The target is an LTXXQ motif family protein from Aquaspirillaceae.

Target sequence: MHGRMMGHMHAAMDPAKVDARLDKLKSALKLSNGQQAGWQRYADFVREQAKQHREQFDKMREQTPPTRAPERMERMSEHMQLRMKSMEAMKDETRRFYDTLTDTQKTAFDQAMPQPRHGKR

Starting minibinder: MTEEEKYKILSFEEKEKIAKENFEEVALSVLGMFKAAKKSGDTSKEDMLTAQAIALALEMLLARGVISEKTFEELIKILHKKYPDVYGED

Computed backbone of the complex, before any changes:
């Protein structure tokens, strides 16, 4: 019924790709038993943020744009506030988990990026 | 006729006009947030606000069918390269 475009999620929102990224990261970190609870909290948080992002995108696709300028501005402000709140929360949860890692695990975390920020040395 | 039904029958040019108006209003909202961040002295928030506003605008254009999925992905890659501190390490 729905075409490919109707069901499309870009990679950051696709739950299968989010799960694959998390699995790859977990394997690279070689976590101790004492670190498993912290990992689970981090992974659950990442999945929840991706879910919220998918929901916001689907809302934009389904909703007719308001015809009145103040309503358009209000809707955009609400979307923007949610994005900023989500990014701040993601930064905080990532730092909290990262600070529990050993130096070797931190290096593995840094290297597991989808695209290296600095390139290779 | 519902507003959704009215939107569906619009021409491409009419849909493009609506998408441009929404994009312009995102730009105005970002300017306001930028001024607030500048007043606080936190320049790291300026990059985050700018990058997120661009990402939101691109998602709106995709959601409205104004750009293709291929074009969206190309523009998102450019955005991530321009703002590595925002999109780099988690």
């Amino acid at each position: 019924m729905h075409g490919r475009m109707m069901g499309h999620m870009h990679a950051a929102m696709d739950p299968a790709k989010v799960d694959a990224r998390l699995d790859k990261l977990k394997s690279a970190l070689k976590l101790s038993n004492g670190q498993q609870a912290g990992w689970q909290r981090y992974a659950d948080f990442v999945r929840e943020q991706a879910k919220q992002h998918r929901e916001q995108f689907d809302k934009m696709r389904e909703q007719t744009p308001p015809t009145r300028a103040p309503e358009r501005m209000e809707r955009m402000s609400e979307h923007m506030q949610l994005r900023m709140k989500s990014m701040e929360a993601m930064k905080d949860e990532t730092r909290r988990f990262y600070d529990t890692l050993t130096d070797t695990q931190k290096t593995a975390f840094d290297q597991a990026m989808p695209q290296p920020r600095h390139g290779k040395r | 006729m519902t507003e959704e039904e009215k939107y569906k029958i619009l021409s491409f040019e009419e849909k493009e006009k609506i998408a441009k108006e929404n994009f312009e209003e995102v730009a105005l909202s970002v300017l306001g947030m930028f001024k607030a961040a500048k007043k606080s002295g936190d320049t790291s928030k300026e990059d985050m606000l700018t990058a997120q506003a661009i990402a939101l605008a691109l998602e709106m254009l995709l959601a409205r069918g104004v750009i293709s999925e291929k074009t969206f992905e190309e523009l998102i890659k450019i955005l991530h390269k321009k703002y590595p501190d925002v999109y780099g390490e988690d």

Every structure and binding outcome here is predicted by computation, and none is measured in an assay.

Problem: Do E to D at position 24 and E to K at position 73 weaken the starting design's predicted binding?

Solution: Yes, and both are discarded. Beforehand, the binder's E24 (helix 2) has no lasting target contact, and its E73 (helix 4) only grazes target H10. The mutant has no reliable pose, so neither mutation can be singled out.

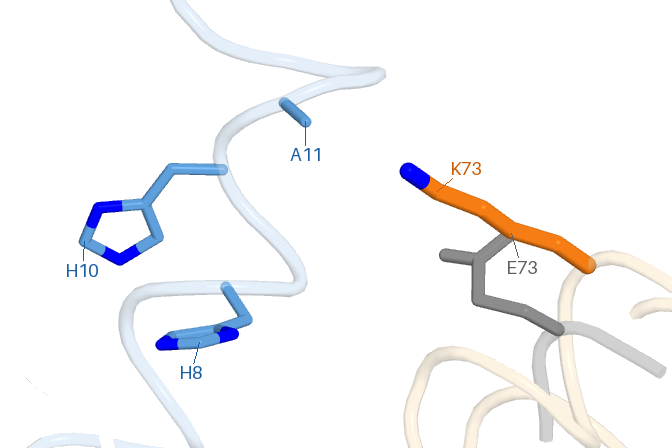
E to K at position 73 near target H8, H10 and A11, with the old side chain gray, the new one orange and target residues blue. In every panel, a dashed line is a polar contact in that particular model; a bond that most other predictions lack is treated as absent in the text.

Problem: If the starting design acquires E to K at both positions 4 and 24, which way does predicted binding move?

Solution: Upward, making this the best design so far. In helix 1, K4 brushes target R61 where E4 had no steady contact, while position 24 still has none. The pose shifts: binder K45 and M48 settle against target E88, and binder Q52 leaves target M87. Reduced negative charge might help, but neither lysine is tested alone.

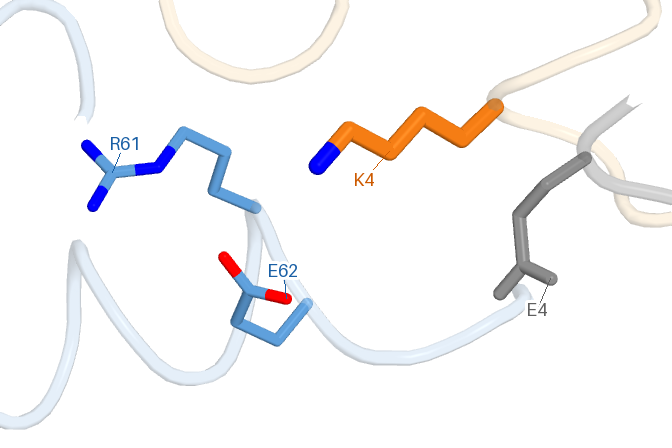
E to K at position 4 near target R61 and E62, with the old binder overlaid on the new pose.

Problem: What is the expected outcome of L to M at position 62, relative to the best design so far?

Solution: Binding is likely impaired, so leucine stays. Both side chains rest on target F57 from helix 3, so the contacts do not explain the loss. Branched leucine may fit the aromatic ring better than flexible methionine.

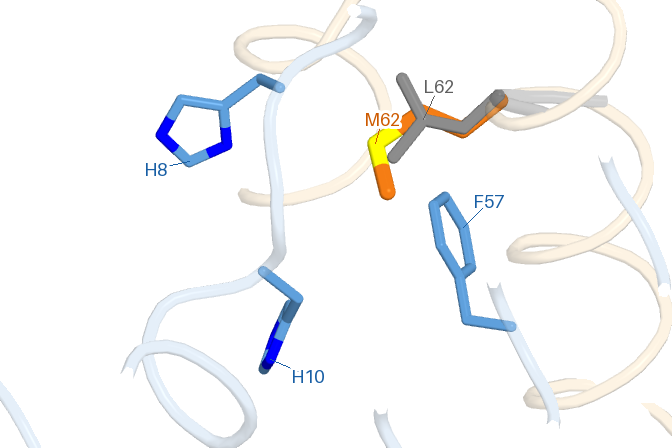
L to M at position 62 with target H8, H10 and F57.

Problem: True or false: L to M at position 56 costs some predicted binding.

Solution: True, and leucine is kept. From helix 3, L56 nestles among target M60, M76, H79, M80 and R83. Methionine loses target M60, and binder A53 loses target M80. Other binder residues pick up those partners, apparently without replacing leucine's compact fit.

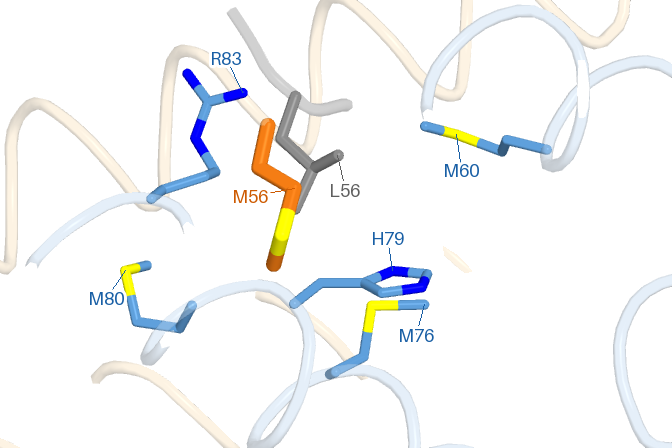
L to M at position 56 among target M60, M76, H79, M80 and R83.

Problem: Does L to E at position 56 make a weaker binder in the model?

Solution: Yes, far weaker, with no trustworthy pose, so it is dropped. Burying a carboxylate among methionines is probably costly, even with target R83 nearby. Both mutants here suggest that shape and hydrophobicity matter.

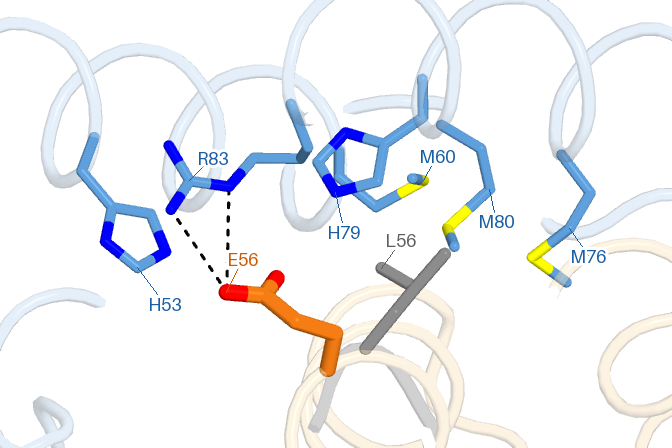
L to E at position 56 with target H53, M60, M76, H79, M80 and R83.

Problem: Suppose the best design so far acquires A to K at position 55. Where does predicted binding go?

Solution: Upward, and K55 is carried forward. Old and new side chains in helix 3 both just skim target R83. Binder V30 gains target M80, while binder Q52 loses its hydrogen bond to R83 and binder K45 leaves target E88. These exchanges give no clear reason for the gain.

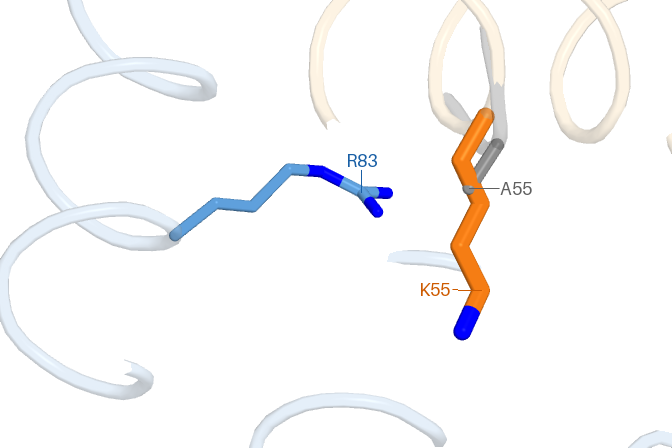
A to K at position 55 beside target R83.

Problem: What binding outcome is expected from M to F at position 48 with E to T at position 59?

Solution: Severe impairment, and both are rejected. In helix 3, M48 lies against target M84 and M87, while E59 hydrogen-bonds to target H53, rests on F57 and forms a salt bridge with R83. A rigid ring may crowd the first site, and threonine cannot make the salt bridge. With no dependable pose, their shares remain unknown.

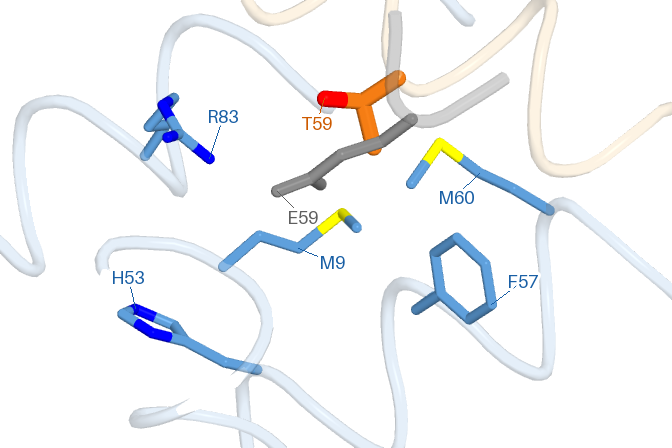
E to T at position 59 with target H53, F57, M60 and R83.

Problem: True or false: G to P at position 32 reduces predicted binding.

Solution: False; it gains, giving the best design so far. Neither residue holds a target contact, and binder S29 loses its packing against target M76. Proline often disrupts helices, but here it might favorably restrain or bend helix 2. The contacts cannot tell us.

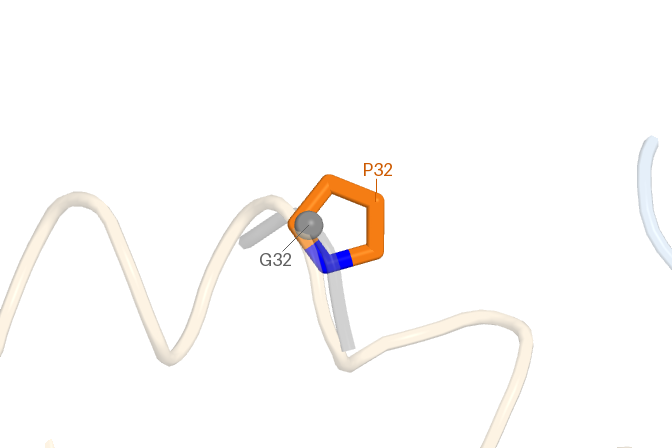
G to P at position 32, with no target residue close enough to draw.

Problem: Do I to N at position 9 and S to E at position 44 weaken predicted binding?

Solution: No, it is about unchanged, and neither is adopted. Position 9, in helix 1, stays clear of the target. In helix 3, E44 forms a salt bridge with target K91 that serine lacked. Meanwhile, binder E3 leaves target T64, and binder S29 loses a hydrogen bond to target M73's backbone.

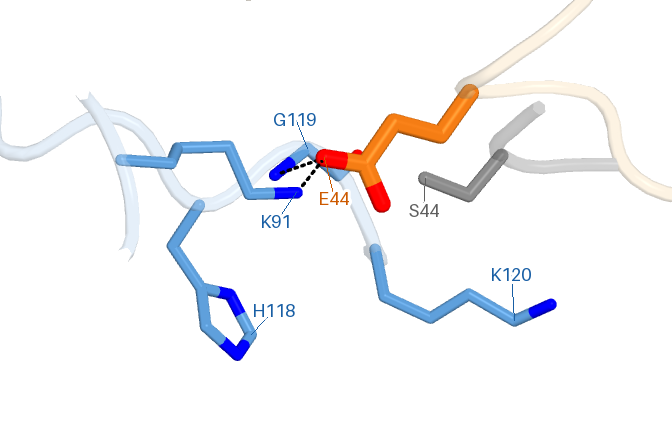
S to E at position 44 near target K91, H118, G119 and K120.

Problem: Given M to E at position 33 and I to M at position 76, which way does predicted binding move?

Solution: Sharply downward, so both are discarded. Binder M33, in helix 2, normally lies against target M80 and Q81, whereas binder I76, in helix 4, has no stable contact. No reliable pose emerges, but charge at the hydrophobic contact is the likelier cause.

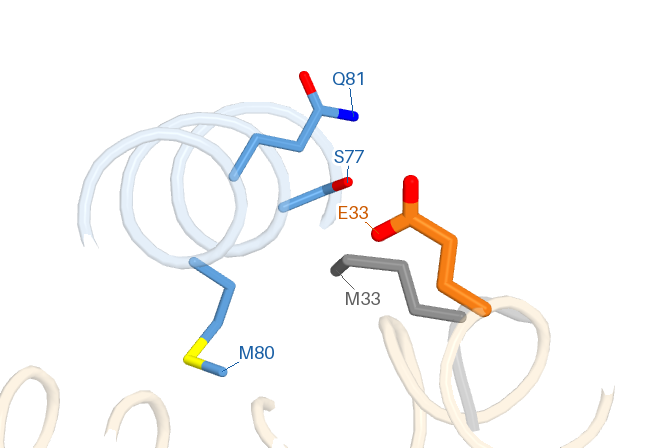
M to E at position 33 near target S77, M80 and Q81, with the mutant overlaid on the earlier pose.

Problem: What is the expected outcome of M to E at position 33 alone?

Solution: Binding is again greatly impaired, so methionine stays. Glutamate holds neither target M80 nor Q81, the pose shifts, and binder Q52 also loses M80. This mutation suffices for a large loss, probably because M80 needs nonpolar cover.

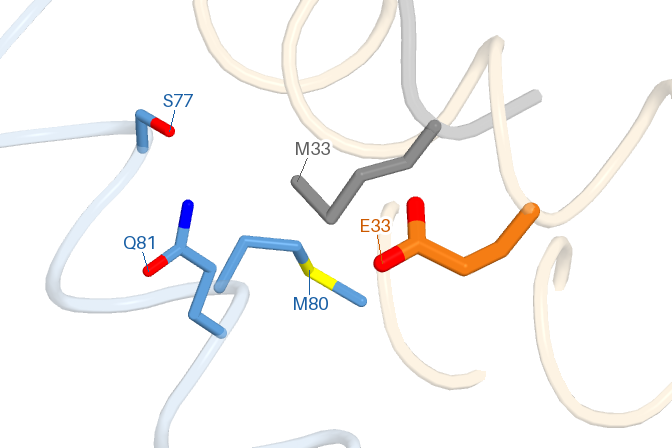
M to E at position 33 with target S77, M80 and Q81.

Problem: True or false: L to N at position 31 sacrifices predicted binding.

Solution: False; binding is retained, though the mutation is not adopted. Neither side chain engages the target from this helix 2 position. A salt bridge appears between binder D90 and target R21 without evident benefit.

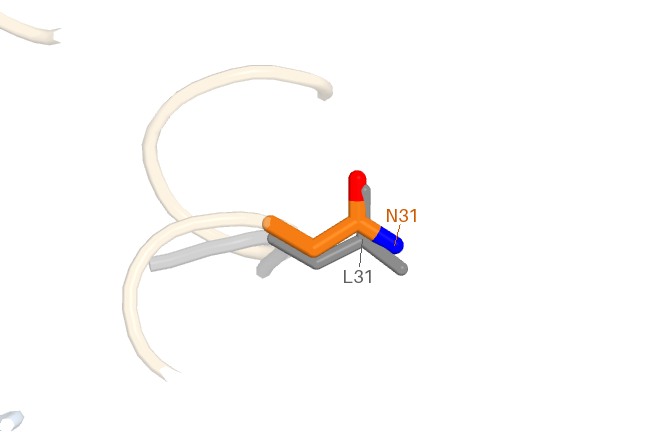
L to N at position 31, with no target residue within drawing range.

Problem: Does S to E at position 44, alone, weaken predicted binding?

Solution: No, it stays about level, and serine remains for now. The salt bridge to target K91 forms again. Ion pairs at an interface's edge compete with water, which may explain the lack of gain.

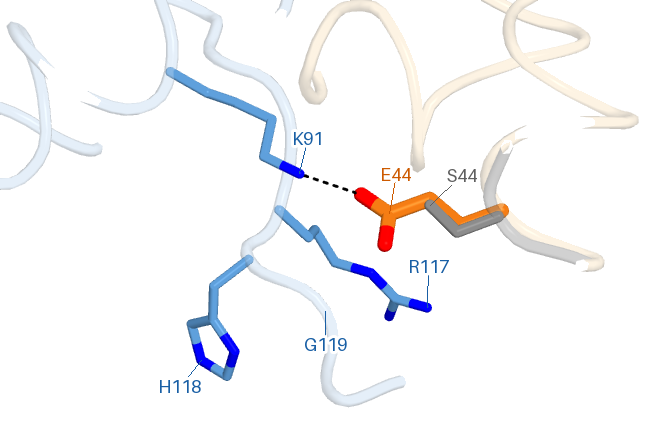
S to E at position 44 near target K91, R117, H118 and G119.

Problem: With Q to N at position 52 and E to D at position 59, where does predicted binding head?

Solution: Essentially nowhere, and neither is kept. In helix 3, N52 retains glutamine's contacts with target M80 and M87 and adds M84. D59 loses target H53 and F57 but preserves the salt bridge to R83. The earlier threonine could not, which hints that charge matters more than length here, although both mutants carry a second mutation.

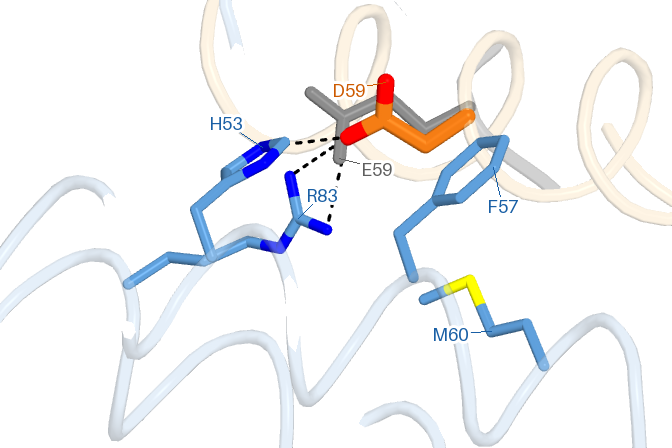
E to D at position 59 with target H53, F57, M60 and R83.

Problem: What binding outcome is expected from I to N at position 9 alone?

Solution: Likely comparable, so isoleucine stays. Neither residue engages the target. Binder E3, S29 and R64 lose contacts with target T64, M73 and P65 respectively, suggesting that those contacts contribute little.

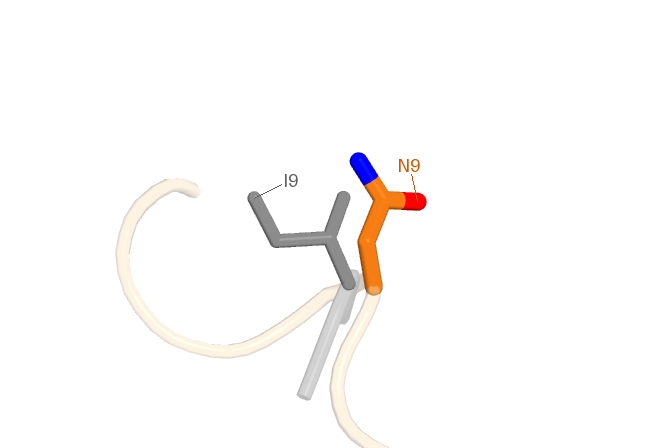
I to N at position 9, with no target residue near enough to show.

Problem: True or false: E to D at position 3 with S to E at position 29 costs predicted binding.

Solution: True, a great deal, and both are rejected. In helix 1, the shorter D3 only grazes target T64 and P65, where E3 packed. In helix 2, E29 trades serine's hydrogen bond to target M73's backbone for contact with target M76. Other mutants lose that bond harmlessly, so charge beside methionines is a plausible, though unisolated, cause.

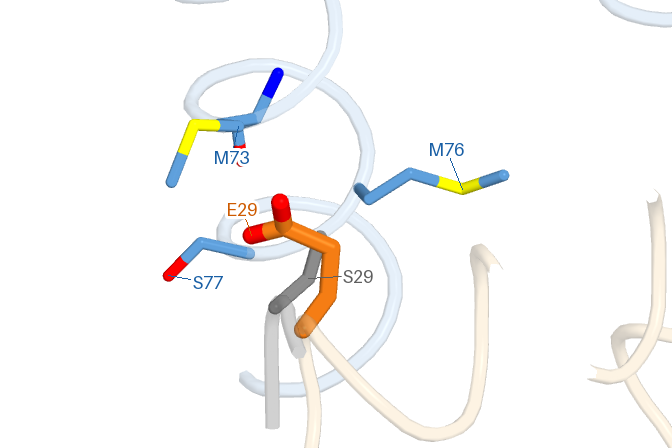
S to E at position 29 with target M73, M76 and S77.

Problem: Do S to E at position 44 and T to R at position 50 weaken predicted binding?

Solution: No, they strengthen it, giving the best design so far. E44 again pairs with target K91, and binder S29 regains target M76. Position 50, in helix 3, has no steady target contact before or after. Since E44 alone is neutral, the gain presumably needs R50, by itself or in combination, for reasons the contacts leave unclear.

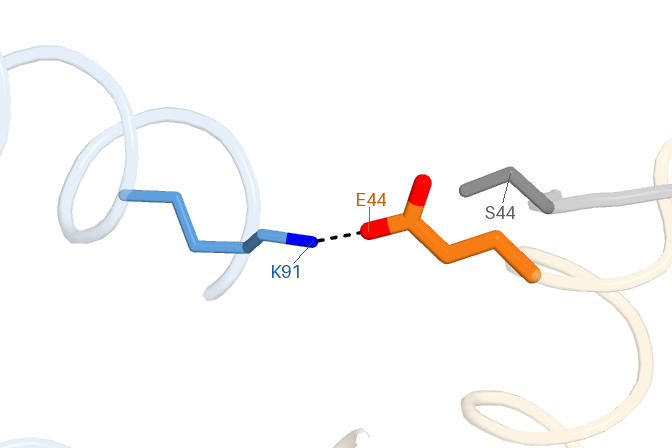
S to E at position 44 beside target K91.

Problem: If S to Y at position 29 and H to K at position 80 are added, which way does predicted binding move?

Solution: Steeply downward, so neither is kept. Y29 retains serine's contacts with target M73 and M76, reaches M80 and hydrogen-bonds to S77. In helix 4, K80 loses histidine's contact with target H8. The pose shifts, pulling binder M33 off target Q81 and binder Q52 off target M80. Tyrosine's bulk may wedge the surfaces apart, though the lysine could also contribute.

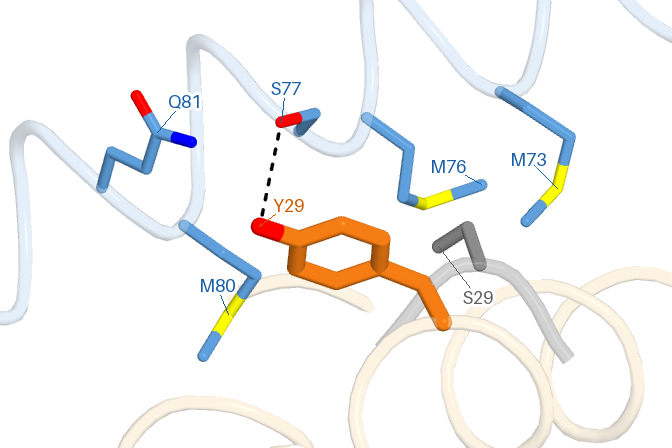
S to Y at position 29 with target M73, M76, S77, M80 and Q81.

The best design overall carries K4, K24, P32, E44, R50 and K55. It is predicted to bind far better than the starting design, with a confidently modelled interface.

Final sequence: MTEKEKYKILSFEEKEKIAKENFKEVALSVLPMFKAAKKSGDTEKEDMLRAQAIKLALEMLLARGVISEKTFEELIKILHKKYPDVYGED

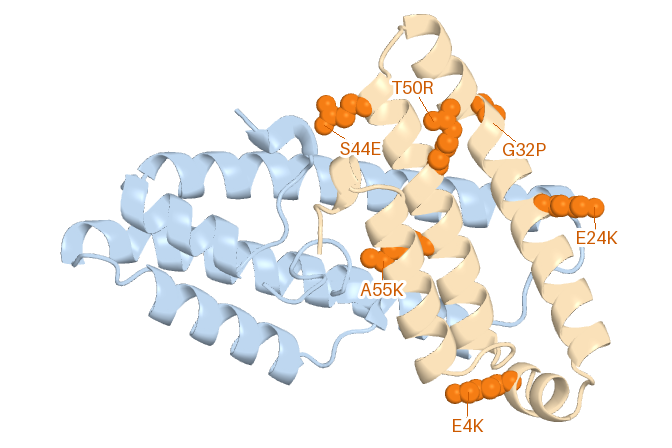
The final complex, with the target pale blue, the binder pale orange and side chains that differ from the start as orange spheres.

What does this target want? The predictions favor nonpolar cover from binder helices 2 and 3 over its methionine-rich surface, especially target M60, M76, M80, M84 and M87. On the binder, they favor leucine at 56 and 62 and methionine at 33, supported by V26, V30, M48, L49, A53, M60 and A63. Less certainly, they favor a small residue at 29 and an acidic one at 59, facing target R83.

Around that core, each predicted gain includes a residue with little direct contact: a basic side chain among positions 4, 24, 50 and 55, or proline at 32. Positions 9 and 31 tolerate asparagine. The predictions argue against burying acidic groups among the target's methionines, replacing the interface leucines with methionine, or assuming that an extra contact means tighter binding.